Substitutions in an antibody Fv directed at a HigB family toxin

The binder covers a largely helical face of its target, a type II toxin-antitoxin system HigB family toxin from Hymenobacter, along with adjoining loops and a strand. Structures and outcomes alike are computed, and no experiment supports either.

Target: MVIIKLQPLRDFIAAYPDARASLSQWITTVEQADWGTPNELKSVYPNASLVANDRVVFNISGNRYRLVVLIIYRVRTVFIRFIGPHSAYDQLDVATV

Starting Fv: VH: QVQLVQSGAEVKKPGSSVKVSCKASGGTSPLRTASWVRQAPGQGLEWMGWILAVTEYPNYAQKFQGRVIITADESSNTAYMELNSLKSEDTAVYYCAKDVNFLVKIGGRIRIKSDAIWGQGTMVTVSS VL: DIVLTQTPLSLPVSLGDQASISCRSSQSLLNPNGNTYLHWYLQKPGQSPKLLIYKVSNRASGVPDRFSGSGSGTDFTLKISRVEAEDLGVYFCSQSYSFEAKTFGAGTKLELK

Structure prediction before any mutation:
């Protein structure tokens, strides 16, 4: 997959250094993936949440952080929509972020 | 077209260190990843490690853990490999490499094609 | 670390011959996503390595169709249907299943008899 605009993840790691390894693993896995459907994603990330408007929610560093992306499977593209602690995630409308 | 250009050949004494640079130029793609591979004269390829430049997160082969430091500067599009406590058996050509994935439209379908770009190599000679 | 064993280590050929090179992995290279992360490189004399085949059977850009890859799990083969002079050099298999600990086979030298 192609990930658009990685700057939010770099900025997050600067603020939350304990996310560095987990986010690096996530970036590497996603960039090596060729997901054409949500089911292919779920085969690799069974605990990812599929949400309305093609959003997907990943757990990062266990339950500490949430990563919300928009995925356009047809063009193999991933957009970063939100990264933050669980408490900040609970205040989001994930379908519209 | 993206090219990886490495720093020049070096002659080093045992016990010293070497730092090899690898700059991505000639394209619009960021470095993203940089891998380091060495090849002793007449020998095969040996993986040393790699870095994810955006997170500055390195991975080292177990053999080199504790002797190798791989870094990247995303702003200059350059990666570095430093090998410490050099021995004569570290005499080799050192290559940097990056993986490249292309989105290609064939018959209205999107496909991913892969390739790899390698630097020209840097000869490091360790001799007394 | 995942060990890749190549056979043969040296393969003498005449131009126009078919050539076959084997790579065996110490463990399966099949990822849960359905991809198998076994690749082939060619290093010509005095040059940097060049990617030939990625994920078992996919030819990289500009690689002629006389090169084909096959295999599954732990056993993989690179075939050259008709060897040309530009095919001479050393062939390496490589795995990226463990992206934290990538490895190479020892290489197979394709050389004229």
């Amino acid at each position: 997959m192609v990930i658009i605009k990685l700057q939010p993840l770099r900025d997050f790691i600067a603020a939350y250094p304990d996310a560095r390894a987990s986010l690096s693993q996530w970036i590497t896995t996603v960039e090596q993936a060729d997901w054409g459907t949500p089911n292919e994603l779920k085969s690799v990330y069974p605990n990812a949440s599929l949400v309305a408007n093609d959003r997907v929610v990943f757990n990062i560093s266990g339950n500490r952080y949430r990563l919300v992306v928009l995925i356009i499977y047809r063009v193999r593209t991933v957009f970063i929509r939100f990264i933050g602690p669980h408490s900040a995630y609970d205040q989001l409308d994930v379908a519209t972020v | 077209q993206v090219q990886l250009v490495q720093s020049g050949a070096e002659v080093k004494k045992p016990g010293s260190s070497v730092k090899v640079s690898c700059k991505a130029s000639g394209g619009t793609s960021p470095l993203r990843t940089a891998s380091w591979v060495r090849q002793a004269p007449g020998q095969g390829l040996e993986w040393m490690g790699w870095i994810l430049a955006v997170t500055e997160y390195p991975n080292y082969a177990q053999k080199f853990q504790g002797r190798v430091i791989i870094t990247a500067d995303e702003s200059s599009n350059t990666a570095y490999m430093e090998l410490n406590s050099l021995k004569s058996e570290d005499t080799a050509v050192y290559y940097c490499a990056k993986d490249v994935n292309f989105l290609v439209k064939i018959g209205g379908r999107i496909r991913i094609k892969s390739d790899a770009i390698w630097g020209q190599g840097t000869m490091v000679t360790v001799s007394s | 670390d995942i060990v890749l064993t190549q056979t043969p280590l040296s393969l003498p050929v005449s131009l126009g011959d078919q050539a076959s090179i084997s790579c065996r992995s110490s463990q399966s290279l099949l990822n849960p996503n359905g991809n198998t992360y076994l690749h082939w490189y060619l290093q010509k004399p005095g040059q940097s390595p060049k990617l030939l085949i990625y994920k078992v059977s996919n030819r990289a850009s500009g690689v002629p169709d006389r090169f084909s890859g096959s295999g599954s799990g732990t056993d993989f083969t690179l075939k050259i249907s008709r060897v040309e002079a530009e095919d001479l050099g050393v062939y390496f298999c490589s795995q990226s299943y463990s992206f934290e600990a990538k490895t190479f086979g020892a290489g197979t030298k394709l050389e004229l008899k």

Numbering is sequential along each chain. Binder residues are marked heavy or light; all others belong to the target. Each step alters the template, the best design so far.

1. Heavy Leu52, which rests on Ser24 and Ile27, changes to Pro; heavy Ile112, against Asp34 and Arg76, to Tyr; and light Asn33, grazing Ser43 and Val44, to Arg. The predicted grip on the target loosens sharply, and the template stands. No reliable pose emerges. Proline may distort heavy CDR2, but the three effects cannot be separated.

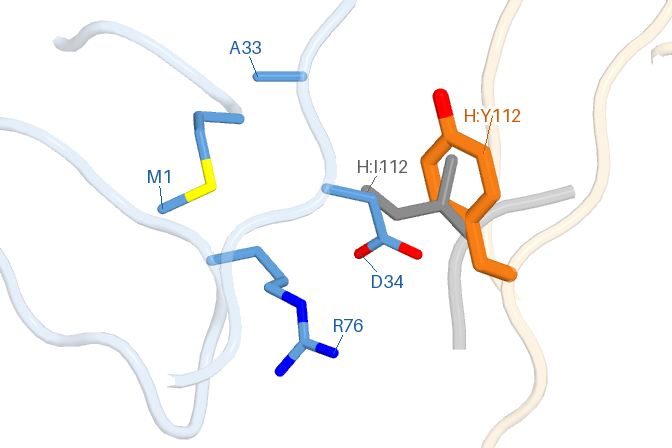
Heavy Ile112 to Tyr, overlaid on the template's pose, with the old side chain gray, the new orange, and target Met1, Ala33, Asp34 and Arg76 blue. Only one of the repeated predictions is pictured each time, with dashes for its possible hydrogen bonds; the description keeps to bonds found in a majority of the models.

2. Light Pro32, which brushes Ser43, changes to Lys, and light Phe99, lying on Gln25 and Thr28, to Trp. The variant is expected to bind about as before and is not kept. The lysine finds no steady partner, the indole meets Thr28 and Gln32, and heavy Val54 loses its backbone hydrogen bond to Arg10. The larger ring seems merely to trade one contact for another.

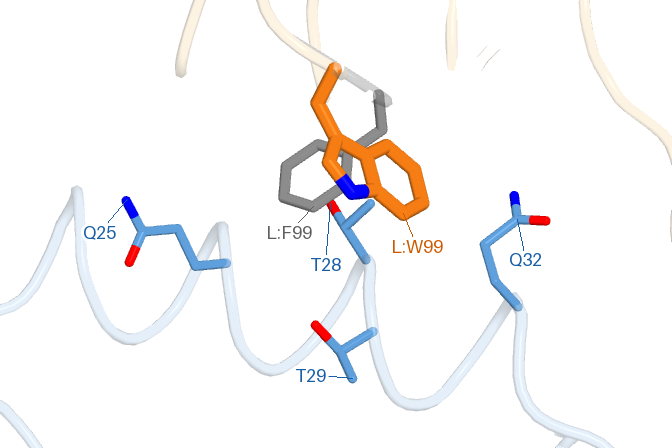
Light Phe99 to Trp, with target Gln25, Thr28 and Gln32.

3. Heavy Leu103, in contact with Val2, changes to Glu, and light Asn33, at the edge of Ser43 and Val44, to His. The computed verdict is strongly detrimental, and both are dropped. The binder cannot be placed with confidence. A carboxylate beside nonpolar Val2 is one plausible cost.

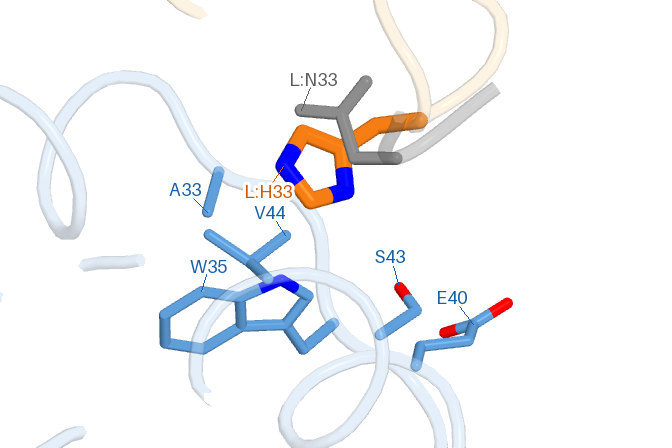
Light Asn33 to His, with target Trp35, Glu40, Ser43 and Val44.

4. Heavy Leu52, against Ser24 and Ile27, changes to Val. Relative to the template, this is predicted to favor complex formation, and it is carried forward. Valine retains only Ser24, but heavy Arg111 now meets Asp34, and heavy Ile112 gains a backbone hydrogen bond to that residue. The shorter side chain may let heavy CDR3 settle closer.

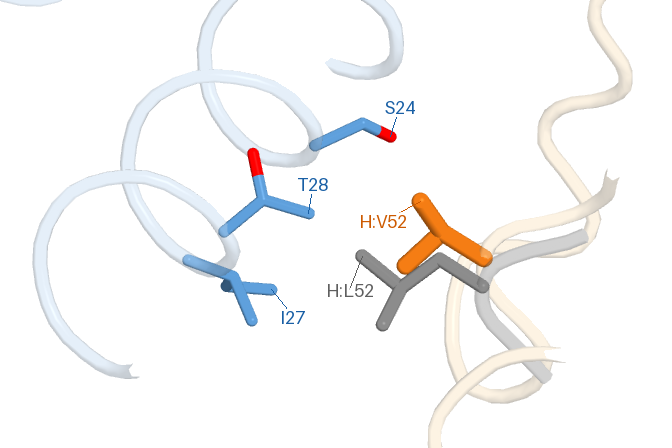
Heavy Leu52 to Val, with target Ser24, Ile27 and Thr28.

5. Heavy Tyr57, spanning Arg20, Ala21 and Ser24, changes to Ser, and light Pro32, just reaching Ser43, to Glu. The modelled grip loosens greatly, so the template stays. Serine keeps only Arg20, while the glutamate remains marginal. Loss of the ring's broad cover over the helix is the likelier cause.

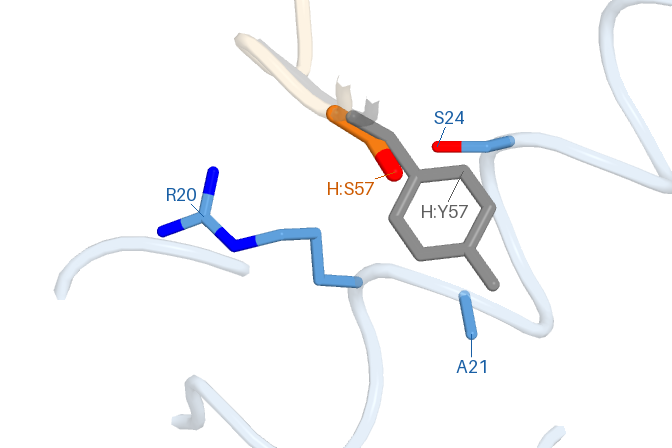
Heavy Tyr57 to Ser, with target Arg20, Ala21 and Ser24.

6. Heavy Trp50, on Thr28, changes to Asn; heavy Thr55, which contacts Ile13 and hydrogen-bonds to Ser24, to Ser; and light Tyr37, skimming Gln32, to Phe. The variant is predicted to bind less readily and is set aside. Heavy Asn50 has no stable contact, and light Phe37 still skims Gln32. Heavy Ser55 bonds to Ser24 and, through backbone, Arg20, but leaves Ile13. Heavy Arg32 gains a bond to the Ile3 backbone, while heavy Arg111 loses its packing with Asp34 and light Phe99 with Gln25. The lost packing may outweigh the added bonds.

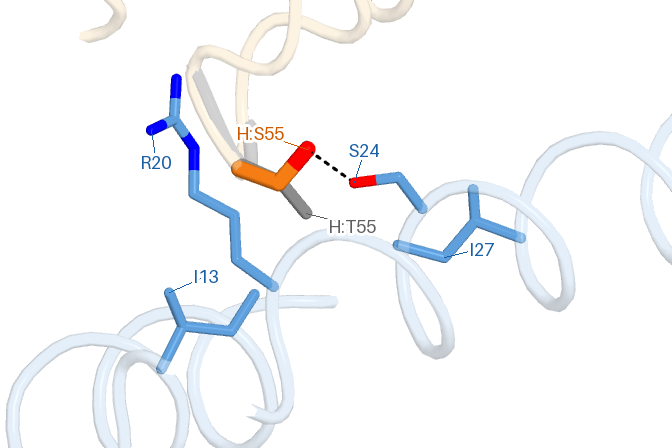
Heavy Thr55 to Ser, with target Ile13, Arg20 and Ser24.

7. Heavy Trp50, on Thr28, changes to Gln; heavy Asn101, hydrogen-bonded to the Glu31 backbone, to Tyr; and light Phe99, covering Ser24, Gln25 and Thr28, to Trp. The computed verdict is beneficial, and all three enter the template. Heavy Gln50 makes no lasting contact, heavy Tyr101 lies across Glu31 and Gln32, and light Trp99 keeps Ser24 and Gln25. The tyrosine's added surface could explain the gain, though no variant isolates it.

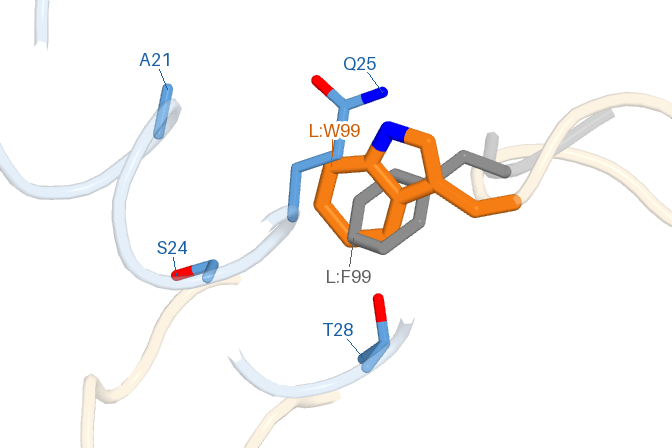
Light Phe99 to Trp, with target Ser24, Gln25 and Thr28.

8. Heavy Ile110, which touches Val75 and has a backbone hydrogen bond to Arg76, changes to Val. Heavy Arg111, salt-bridged to Asp34 but near the like charge of Arg76, changes to Tyr. In the model the pair strongly disfavors complex formation, and the template holds. Valine preserves both contacts, whereas the tyrosine only grazes Asp34 and Arg76, and heavy Tyr101 slips off Glu31. The missing salt bridge probably matters most.

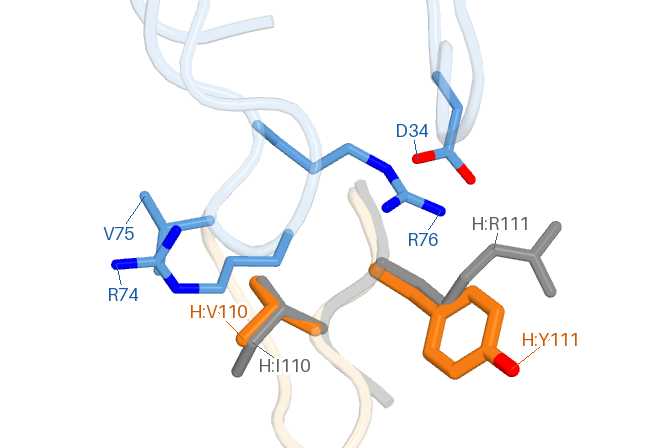
Heavy Ile110 to Val and heavy Arg111 to Tyr, with target Asp34, Val75 and Arg76.

9. Heavy Val54, against Leu6, changes to Ile; heavy Tyr101, on Glu31 and Gln32, to Lys; and light Ser96, without a steady contact, to Thr. The predicted grip becomes much looser, and none is retained. Isoleucine adds packing and a backbone hydrogen bond with Arg10, lysine scarcely reaches Glu31, and threonine stays unengaged. Heavy Arg32 gains a bond to the Ile3 backbone, and heavy Arg111 loses its packing against Asp34. A flexible lysine may be a poor substitute for the ring, even beside an acid.

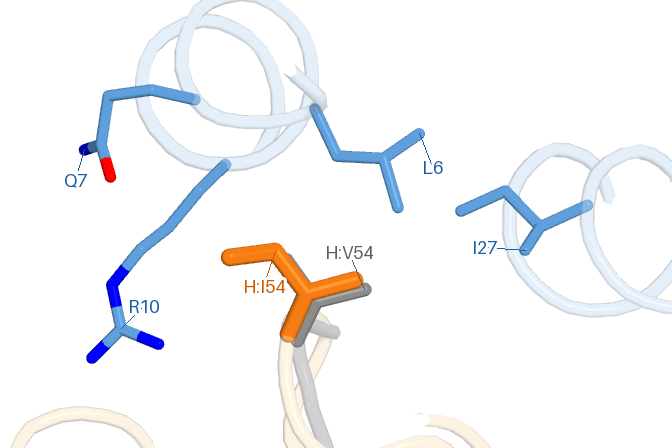
Heavy Val54 to Ile, with target Leu6, Gln7, Arg10 and Ile27.

10. Heavy Val54, on Leu6, changes to Asn; heavy Tyr57, over Arg20, Ala21 and Ser24, to Asn; and heavy Leu103, against Val2 and Arg76, to Phe. The variant is expected to bind far less readily and is discarded. Its pose is too uncertain to assign contacts, but two small amides plausibly deprive heavy CDR2 of nonpolar packing.

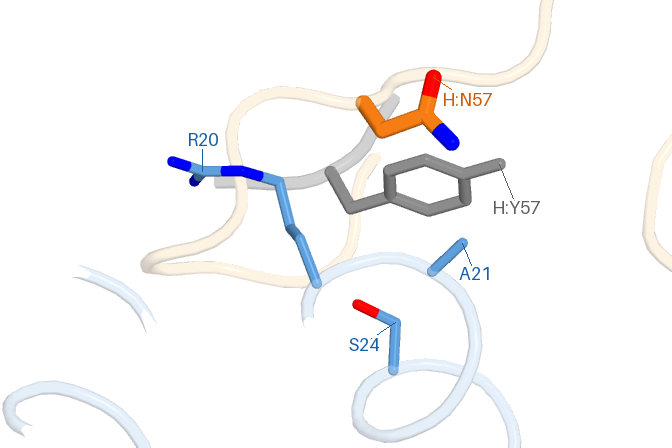
Heavy Tyr57 to Asn, overlaid on the template's pose, with target Arg20, Ala21 and Ser24.

11. Heavy Ile112, which contacts Met1, Asp34 and Arg76 and has a backbone bond to Asp34, changes to Thr. Light Lys55, brushing Gln32, changes to Leu. The modelled verdict is detrimental, leaving the template in place. Threonine keeps Asp34, rests on Ala33 and hydrogen-bonds to the Met1 and Ala33 backbones, but gives up packing with Met1 and Arg76. The leucine has no steady partner. New polar bonds may not repay the lost hydrophobic bulk.

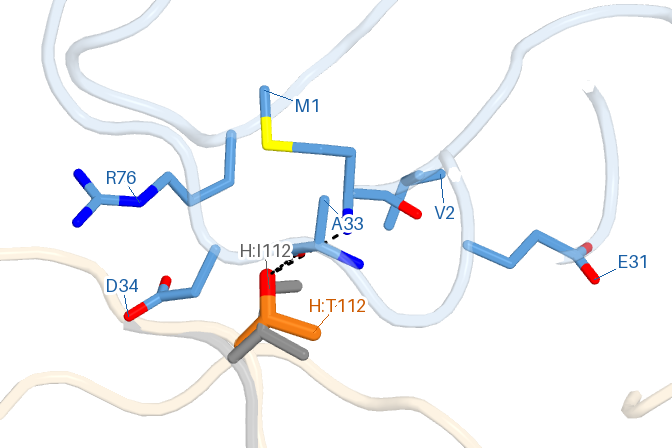
Heavy Ile112 to Thr, with target Met1, Ala33, Asp34 and Arg76.

12. Heavy Ile110, on Val75 and backbone-bonded to Arg76, changes to Leu, and light Tyr37, grazing Gln32, to Phe. Predicted complex formation is essentially unaffected, and the template remains. Leucine reproduces both contacts, as might be expected of an isomer. The phenylalanine sits more fully against Gln32, to no evident benefit.

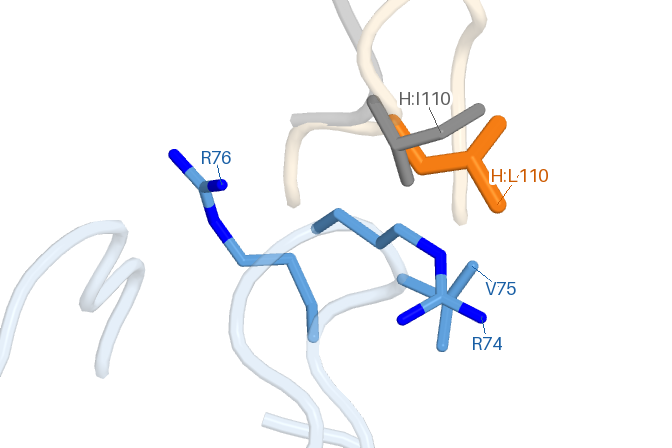
Heavy Ile110 to Leu, with target Arg74, Val75 and Arg76.

13. Heavy Thr55, which touches Ile13 and bonds to Arg20 and Ser24, changes to Arg; heavy Tyr57, across Arg20, Ala21 and Ser24, to Glu; and light Asn33, now on Val44, to Met. The computed grip loosens severely, and the changes are dropped. No dependable pose is found. Arginine may be too long for the threonine's niche, and glutamate lacks the tyrosine's flat face.

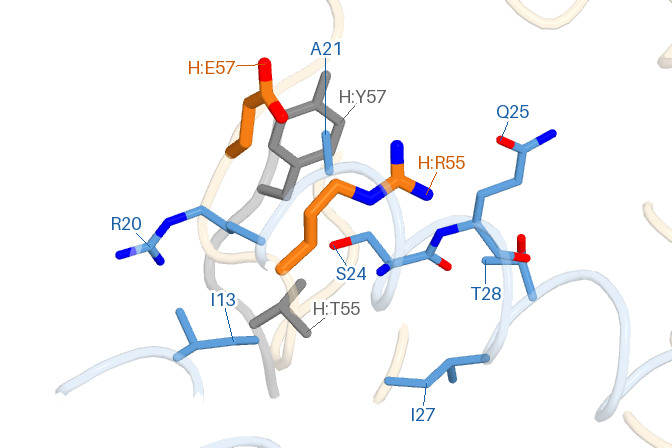
Heavy Thr55 to Arg and heavy Tyr57 to Glu, overlaid on the template's pose, with target Ile13, Arg20, Ala21 and Ser24.

14. Heavy Val54, against Leu6, changes to Ile, this time alone. The variant is predicted to bind much as before and is not adopted. It keeps Leu6 and again adds packing and a backbone bond with Arg10, so extra contacts need not bring a gain. The loss in step 9 therefore probably arises from the other changes, most plausibly heavy Tyr101 to Lys.

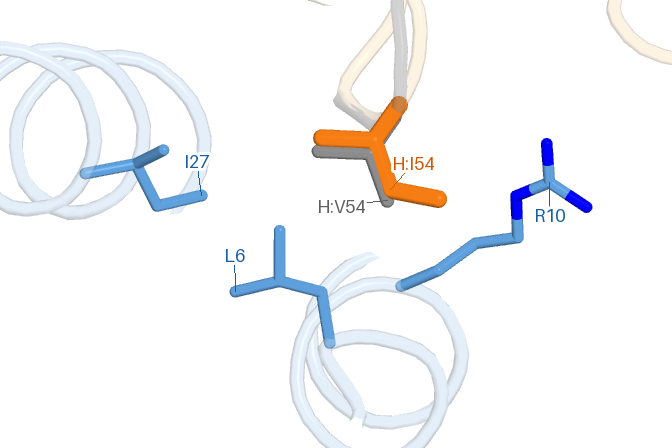
Heavy Val54 to Ile, with target Leu6, Arg10 and Ile27.

15. Heavy Ile110, with its Val75 contact and backbone bond to Arg76, changes to Asn. The computed verdict is inconsequential, and the template is unchanged. Asparagine exchanges Val75 for a hydrogen bond to the Arg74 backbone, and heavy Leu103 leaves Val2. The Arg76 bond survives, which may explain this position's tolerance and points again to heavy Arg111 in step 8.

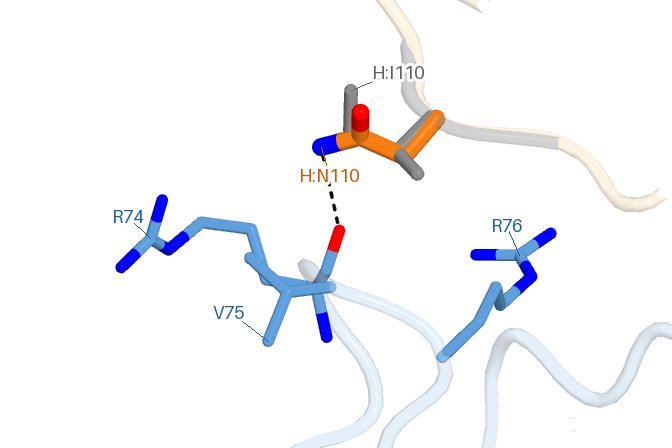
Heavy Ile110 to Asn, with target Arg74, Val75 and Arg76.

16. Heavy Ser114, which has no stable contact, changes to His, and light Asn33, resting on Val44, to Asp. Relative to the template, the pair is predicted to favor complex formation, and both are kept. The histidine remains unengaged. The aspartate lies against Trp35, Glu40 and Val44, hydrogen-bonds to Trp35 and makes a backbone bond to Ser43. Light Pro32 also gains packing and a backbone bond with Ser43, and heavy Val52 reaches Ile27, while heavy Arg32 loses packing with Glu31 but keeps their salt bridge. Anchoring of light CDR1 is the likely reason, although an indirect effect of the histidine is not excluded.

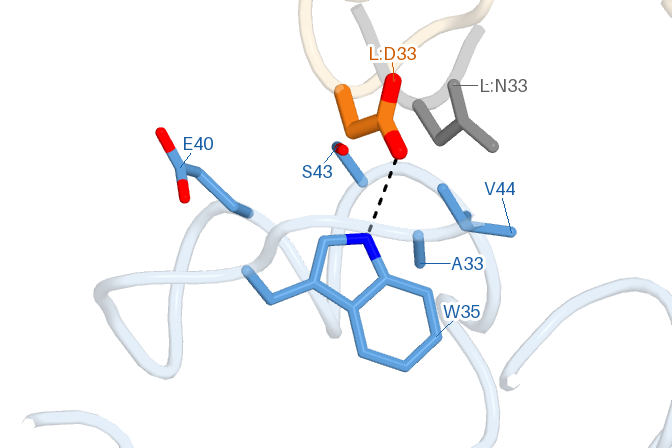
Light Asn33 to Asp, with the old binder overlaid on the new pose beside target Trp35, Glu40, Ser43 and Val44.

The step 16 design is the best overall, with a predicted interface far better than the starting one. It carries heavy Gln50, Val52, Tyr101 and His114, and light Asp33 and Trp99.

Final Fv: VH: QVQLVQSGAEVKKPGSSVKVSCKASGGTSPLRTASWVRQAPGQGLEWMGQIVAVTEYPNYAQKFQGRVIITADESSNTAYMELNSLKSEDTAVYYCAKDVYFLVKIGGRIRIKHDAIWGQGTMVTVSS VL: DIVLTQTPLSLPVSLGDQASISCRSSQSLLNPDGNTYLHWYLQKPGQSPKLLIYKVSNRASGVPDRFSGSGSGTDFTLKISRVEAEDLGVYFCSQSYSWEAKTFGAGTKLELK

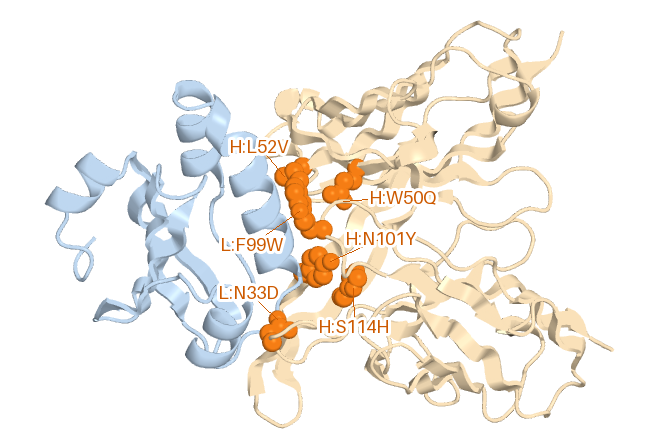
The final complex, with the target pale blue, the binder pale orange and side chains that differ from the start as orange spheres.

Along the target's helices, the predictions favor compact side chains flanked by aromatic ones. Heavy Val52 fits against Ser24 and Ile27, Val or Ile at heavy 54 against Leu6, and heavy Thr55 between Ile13 and Ser24. Heavy Tyr57 covers Arg20, Ala21 and Ser24, heavy Tyr101 covers Glu31 and Gln32, and Phe or Trp serves at light 99 near Thr28.

Around this patch, the favored design pairs heavy Arg111 with Asp34, heavy Arg32 with Glu31 and heavy Glu74 with Arg10, the last two untested by substitution. It keeps aliphatic heavy Leu103 and Ile112 by the target's N terminus and offers Trp35 a short hydrogen-bond acceptor in light Asp33. Heavy 110 accepts Ile, Leu or Asn.

The predictions disfavor variants that remove the ring at heavy 57 or 101, remove the charge at heavy 111, make heavy 103 or 112 polar, or put proline at heavy 52. Each of these cautions is inferred from changes made in combination.